A tyrosine marks the end of the target strand at the centre of this site, with helices lying to either side. The target is a BD-FAE-like domain-containing protein from Planctomycetaceae, possibly a single domain of it, and the binder is a 66-residue minibinder.

Target sequence: MKAFSIRFYIELCMALLDAKRAVRLVRHHTNEWGLDSYQIGIAGYSAGGNLAMNLAANFDSGDPQATDPVEGESSRPDFAIGLATWHWRQKTSPFTFRKDSPPVFLVHATNDGIKGGAPIEMPKEIEADLLKLSVPVKLALFDVGAHGVGNLIPQRVKRGFPPAKWPELFLSWYQSLN

Starting binder: SELARLLRGEEAEVDVFAIFRDPDRGFRVARFDPSGPPGYPRLDEEDPVAQEIAEALRRALRRLRR

Structure prediction before any mutation:
Amino acid sequence: MKAFSIRFYIELCMALLDAKRAVRLVRHHTNEWGLDSYQIGIAGYSAGGNLAMNLAANFDSGDPQATDPVEGESSRPDFAIGLATWHWRQKTSPFTFRKDSPPVFLVHATNDGIKGGAPIEMPKEIEADLLKLSVPVKLALFDVGAHGVGNLIPQRVKRGFPPAKWPELFLSWYQSLN
Amino acid sequence: SELARLLRGEEAEVDVFAIFRDPDRGFRVARFDPSGPPGYPRLDEEDPVAQEIAEALRRALRRLRR
């Protein structure tokens, strides 16, 4: 179990590098790709939500001395979205949010975590930490969906599953911050 | 990558998306594809879930412009 925990922690660090690189790549290629990318965000489901929160806590401004010019770009997302987010708070958390963390939107089902998945306490701890730092945060709660909430599989969207509306709720909230 | 597999070992999968916002041009969404070497993620805009997110954001943007 301890060897597995060490490997799991190392591999979480490698995934963070990938998330940072993705943000840097978009930022670096904005002019080349004809993008008007004033806002670059990250969204993640379950363990991917944990990765999105980790990036929102552990971003950097880039290394201007890097040989690879992409690594000179900031890895800070302009917003982060957690969908049925898993979180470390039940154990020692490897990250802590900061005052310059970006706005965070969270989607969760109140019935998550009964058979497994992510209990409601996980996004509530994230919300509480961000509120304490005065970082804009919104937790959108649904009473259906369990650990599937926020996962926009096309068949679920066509059936009109209520948590499938989270992109509209996010944008309405996010626009209200400006 | 191997981390994405570990995180999904207890769940269906690890789904992470990049969202590129342009209020005048709309939204683009891409799923992270960890099949490359660590530190070299690919971005897949053809992913069906990424497309659902993008379409919903574009619809919401049109309503807010009113």

The structures and binding effects here are all computed, and only experiments could confirm them.

At the start, binder D15, F17, I19 and R21 pair through backbone hydrogen bonds with target Y45, A43, G41 and Q39, respectively. The binder's helix rests against target L152, P167, L171 and their neighbours, and binder R63 forms a salt bridge with target E168. Binder F32 and P41 meet the target helix around A22. Each trial edits the baseline, meaning the best binder so far.

## Trial 1

The edits are E to R at position 13, R to H at 21, A to H at 56 and L to N at 57. Together they are expected to reduce affinity sharply, and the baseline stands.

The variant cannot be placed reliably, so its contacts are unknown. In the baseline, binder E13 has no lasting contact, R21 pairs with target Q39, and the helix residues A56 and L57 cover target P167, with L57 also reaching target F170. Polar side chains may suit that nonpolar patch poorly, though no edit is tested alone.

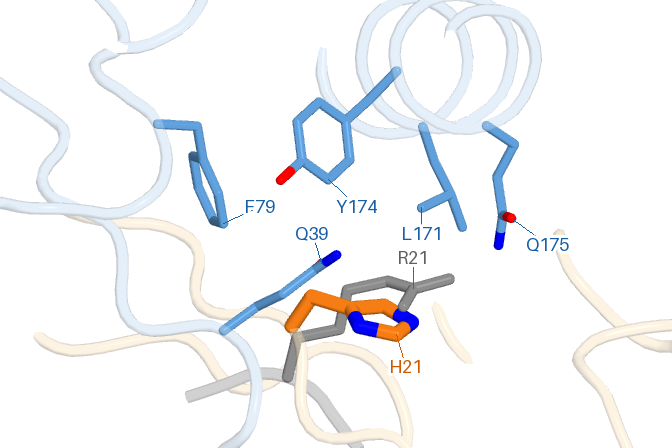
R to H at position 21, overlaid on the baseline pose near target Q39 and Y174, with the old side chain gray, the new one orange and target residues blue. These views use one predicted model apiece and draw its polar contacts as dashes; some don't hold up in repeat predictions, and the text doesn't count them.

## Trial 2

This trial combines F to L at position 17, I to V at 19, E to R at 45 and V to A at 49. The set is expected to reduce affinity greatly and is dropped.

Again no dependable pose emerges. Binder E45 has no stable contact to lose, but F17 and I19 belong to the pairing strand, and I19 and V49 lean on target F79 and L152, respectively. Shrinking several hydrophobic side chains at once may undermine the interface or the binder's own fold.

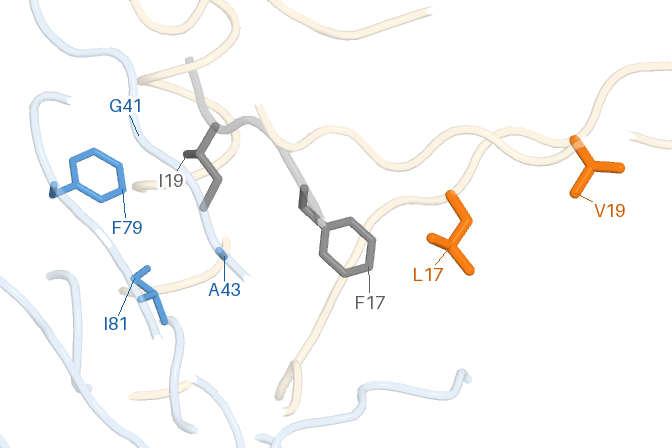
I to V at position 19 and F to L at 17, overlaid on the baseline pose beside target G41, A43, F79 and I81.

## Trial 3

R to K at position 21 and A to R at 60 are together expected to reduce affinity, so neither is kept.

Binder K21 preserves the contacts with target Q39. In the binder helix, R60 stays against target E168 and L171 and adds a hydrogen bond to target S172, while binder E52 leaves target P154. The longer side chain may nudge the helix, although the lysine could also contribute.

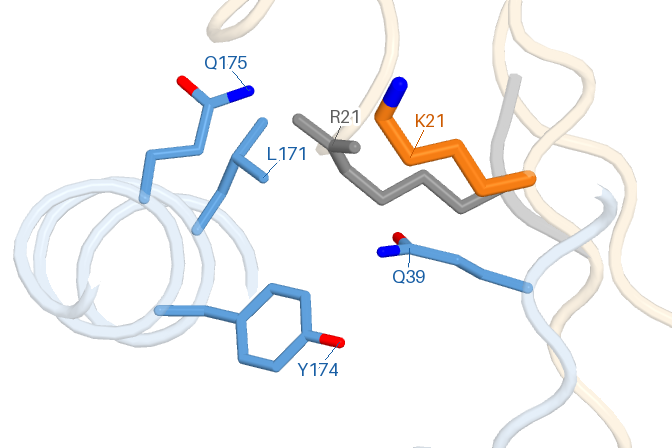
R to K at position 21, with target Q39, L171, Y174 and Q175.

## Trial 4

The binder's loops receive E to K at position 2, L to W at 7, D to W at 15 and P to K at 38. This is expected to reduce affinity substantially, leaving the baseline in place.

Binder W7 trades target F8 for A15, D18, A19 and L51, hydrogen bonding to D18. Binder W15 keeps the backbone pairing, K2 only grazes target E11, and K38 loses the proline's contact with target M14. Losing that proline may loosen its loop, but the contacts do not explain so large a decline.

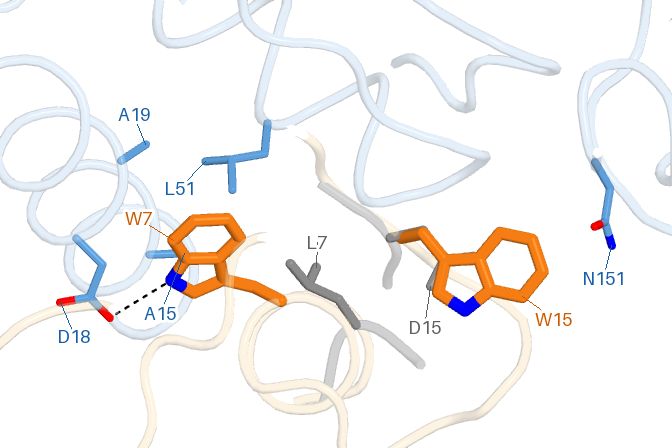
L to W at position 7 and D to W at 15, with the old binder overlaid on the new pose near target A15, D18, A19 and L51.

## Trial 5

I to R at position 19 is expected to leave affinity about the same, and isoleucine stays.

Binder I19 pairs with target G41 and touches target F79. With arginine the binder adopts a different pose, in which this residue's backbone bonds to target D36 and Q39. The similar outcome therefore does not show that a charge fits the original spot.

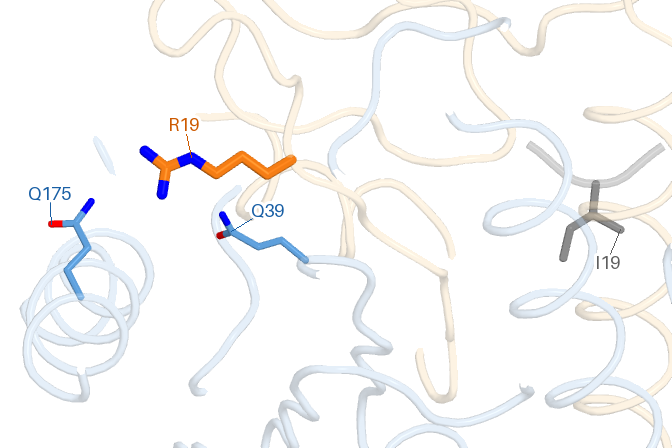
I to R at position 19, with the old binder overlaid on the new pose near target Q39 and Q175.

## Trial 6

Pairing R to H at position 28 with A to Y at 60 is expected to reduce affinity. The baseline is unchanged.

Binder H28, on the second strand, loses a faint contact with target L35. Binder Y60 gains a hydrogen bond to target S172, but helix packing shifts: L57 replaces L64 against target L171, and binder I53 leaves target L152. As in trial 3, bulk at position 60 may unsettle the helix, though neither trial isolates it.

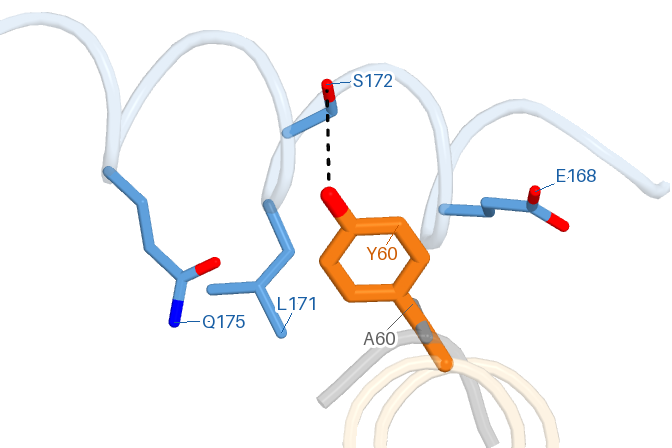
A to Y at position 60, beside target E168, L171, S172 and Q175.

## Trial 7

On its own, F to M at position 27 is expected to reduce affinity, so phenylalanine remains.

Binder F27 reaches from the second strand to target L171, whereas methionine finds no lasting contact. A broad, rigid ring probably covers that leucine better than a flexible chain.

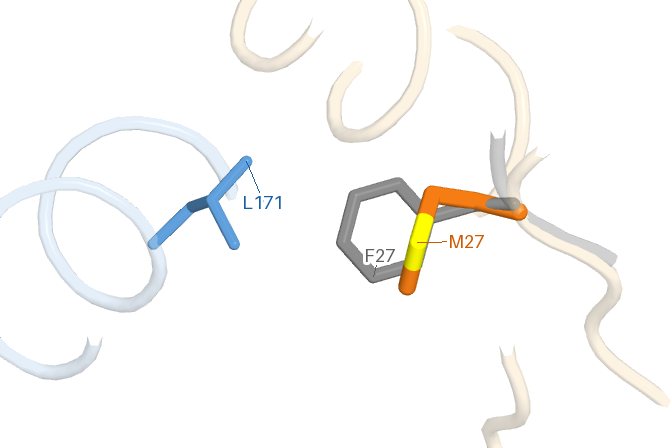
F to M at position 27, beside target L171.

## Trial 8

V to N at position 14 is expected to enhance affinity, and the variant becomes the baseline.

Binder V14, in the loop before the pairing strand, only brushes target A47 and G48. Asparagine settles against A47 and hydrogen bonds to its backbone. Backbone groups at the start of a helix often lack partners, which may explain why a small amide suits this spot.

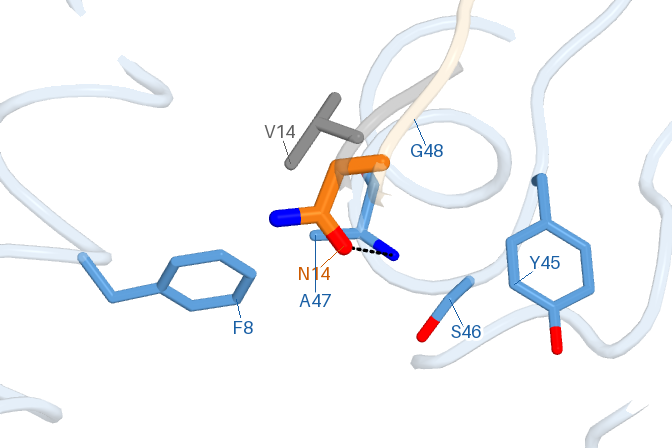
V to N at position 14, with target Y45, S46, A47 and G48.

## Trial 9

N to V at position 14 comes with R to K at 28. The pair is expected to reduce affinity and is discarded.

Binder V14 gives up the bond to target A47. Binder K28 loses what arginine has in this baseline: a hydrogen bond to the backbone of target W33 and contact with target L35 and Y38. Trial 8 suggests that the reversion is costly, while the lysine's share is unresolved.

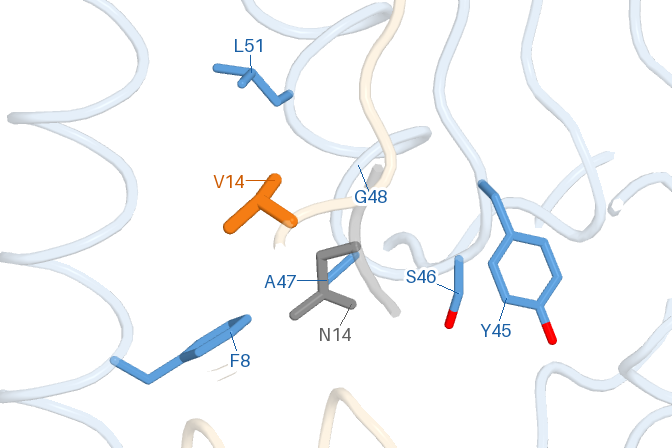
N to V at position 14, with target S46, A47, G48 and L51.

## Trial 10

Together, D to A at position 15 and F to A at 20 are expected to enhance affinity. Both carry forward.

Binder A15 keeps the backbone bond to target Y45. Binder F20 touches target V26, L35, Y38 and I40, of which A20 retains only L35, while binder S1, L3 and L7 gain contact with target E11. Removing bulk or charge may let the strand seat more comfortably, but the two effects cannot be separated.

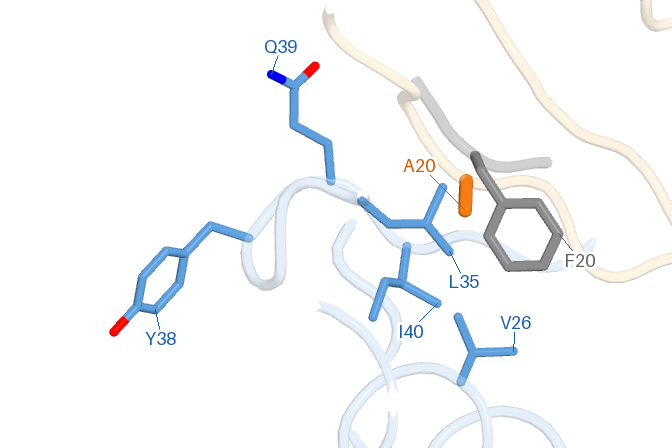
F to A at position 20, among target V26, L35, Y38 and I40.

## Trial 11

With F to W at position 27, expected affinity is essentially unchanged, and the baseline keeps phenylalanine.

Binder W27 holds target L171 and also reaches target F79, but binder V49 and E52 lose target L152 and V157, respectively. The gain and losses may cancel. Alongside trial 7, this suggests a preference for an aromatic ring, with no benefit from a larger one.

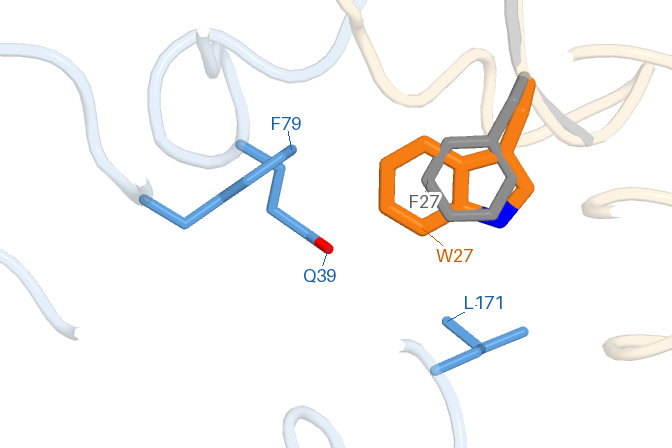
F to W at position 27, with target Q39, F79 and L171.

## Trial 12

Combining A to V at position 18 with F to M at 27 is expected to reduce affinity sharply. Neither edit is retained.

On the pairing strand, binder A18 skims target G41, and V18 adds only faint contacts with target A22, V26 and I40. Binder M27 scarcely reaches target L171, and the binder's N-terminal loop leaves target E11. Methionine is already unfavourable in trial 7, and the branched valine may add to the cost by shifting the strand.

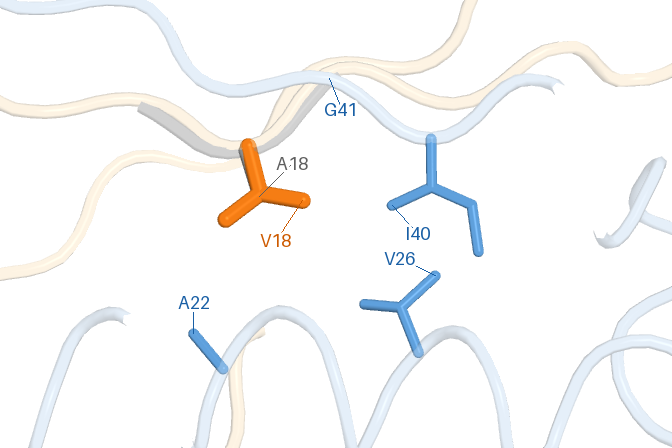
A to V at position 18, near target A22, V26, I40 and G41.

## Trial 13

L to F at position 3 is expected to make little difference to affinity and is not adopted here.

In the binder's N-terminal loop, F3 stays on target F8 and exchanges target E11 for L12, while binder L7 loses target F8 and E11. The loop appears to swap one modest arrangement for another.

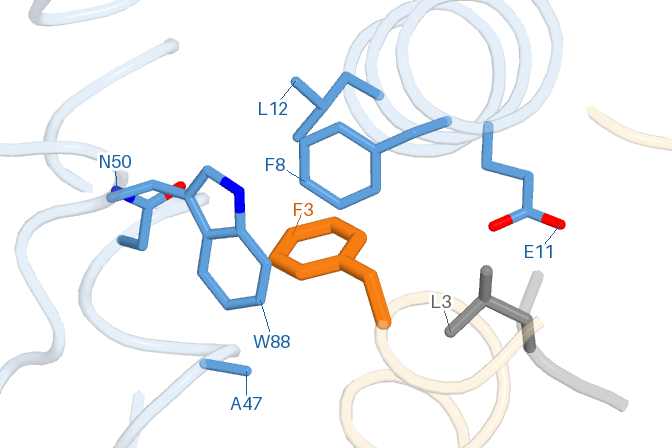
L to F at position 3, with the old binder overlaid on the new pose near target F8, E11 and L12.

## Trial 14

The edits are L to F at position 3, E to S at 13, V to A at 16 and F to I at 32. This set is expected to enhance affinity, and all four enter the baseline.

Binder F3 has no lasting contact, and S13 remains marginal beside target Y45 and S46. Binder A16 gives up valine's packing against target I42, G48 and L51, while binder I32 keeps target D18, A22 and I42 but loses A19. Elsewhere, binder N14 gains a backbone bond with target G48, and binder L43 meets target A22 and L25. Smaller side chains at 16 and 32 may permit a closer fit, though neither is isolated.

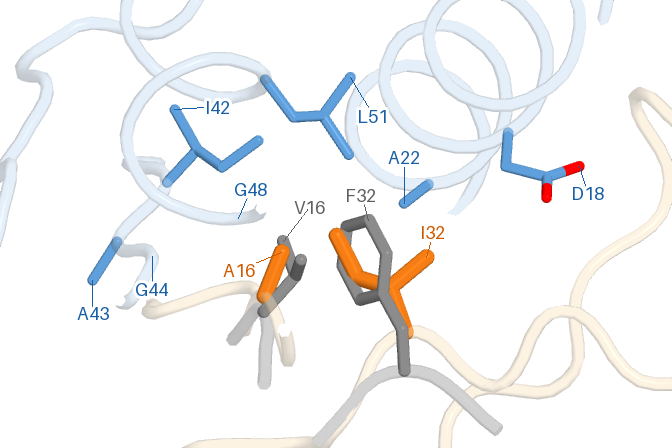
F to I at position 32 and V to A at 16, among target D18, A22, I42, G48 and L51.

## Trial 15

A to R at position 4 and V to A at 29 are expected to leave affinity roughly level, so the baseline holds.

Binder R4 forms a salt bridge with target D18 where alanine has no contact, and position 29 stays off the target either way. An exposed salt bridge may barely repay the cost of shedding water and ordering a loop.

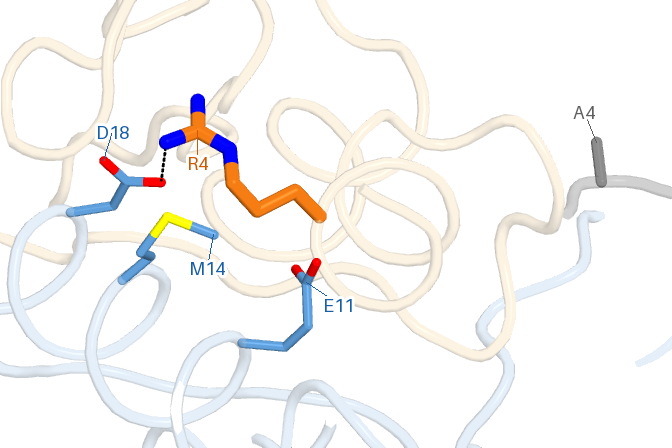
A to R at position 4, with the old binder overlaid on the new pose near target E11, M14 and D18.

## Trial 16

This trial makes N to S at position 14, A to I at 16, P to A at 23 and I to F at 32. The combination is expected to reduce affinity and is set aside.

Binder S14 loses asparagine's hydrogen bonds to target S46, A47 and G48. Binder I16 packs against target I42, G48 and L51, binder A23 trades target L35 for a backbone bond with target G34, and binder F32 exchanges target D18 for A19. Binder L43 leaves target A22. The lost bonds and restored bulk are both plausible causes.

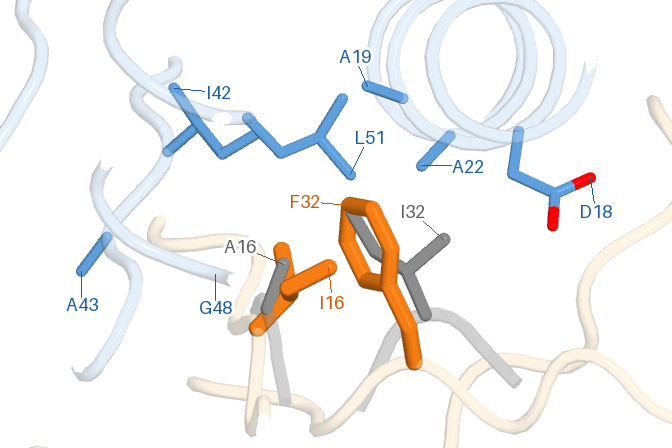
I to F at position 32 and A to I at 16, among target A19, A22, I42, G48 and L51.

## The resulting design

The best design overall comes from trial 14 and includes the edits of trials 8 and 10. Its predicted affinity is far better than the starting binder's, and its interface is modelled with confidence.

Final binder: SEFARLLRGEEASNAAFAIARDPDRGFRVARIDPSGPPGYPRLDEEDPVAQEIAEALRRALRRLRR

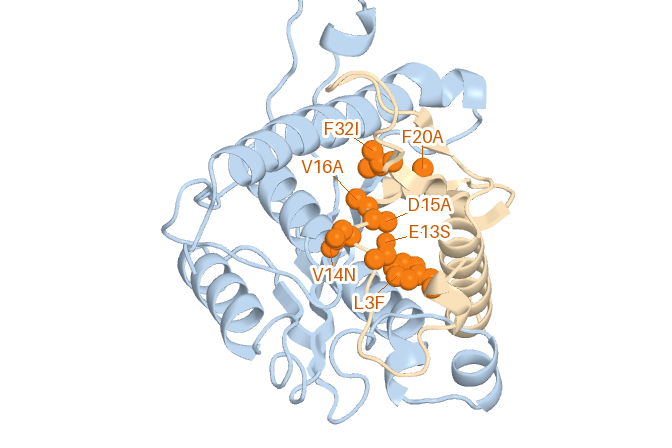
The whole final complex, with the target pale blue, the binder pale orange and side chains that differ from the start as orange spheres.

The predictions favour a binder whose positions 15, 17, 19 and 21 pair through the backbone with the target strand from Y45 to Q39. Just before that stretch, they favour asparagine at binder position 14, bonding to target S46, A47 and G48. Alanines at binder positions 15, 16 and 20 and isoleucine at 32 also do well, though only tested in combinations.

Around the strand, the favoured binder has an aromatic ring at 27 against target L171 and arginine at 28 reaching the backbone of target W33. Its helix presents alanines at 56 and 60 and leucines at 57, 61 and 64 to the target surface around P167 and L171, with arginine at 63 for target E168.

The predictions argue against methionine at binder position 27 and against giving up asparagine at 14. More tentatively, they disfavour bulk at 18 or 60, polar residues at 56 and 57, and trimming 17, 19 and 49 together. They favour an added contact only when the rest of the interface accommodates it.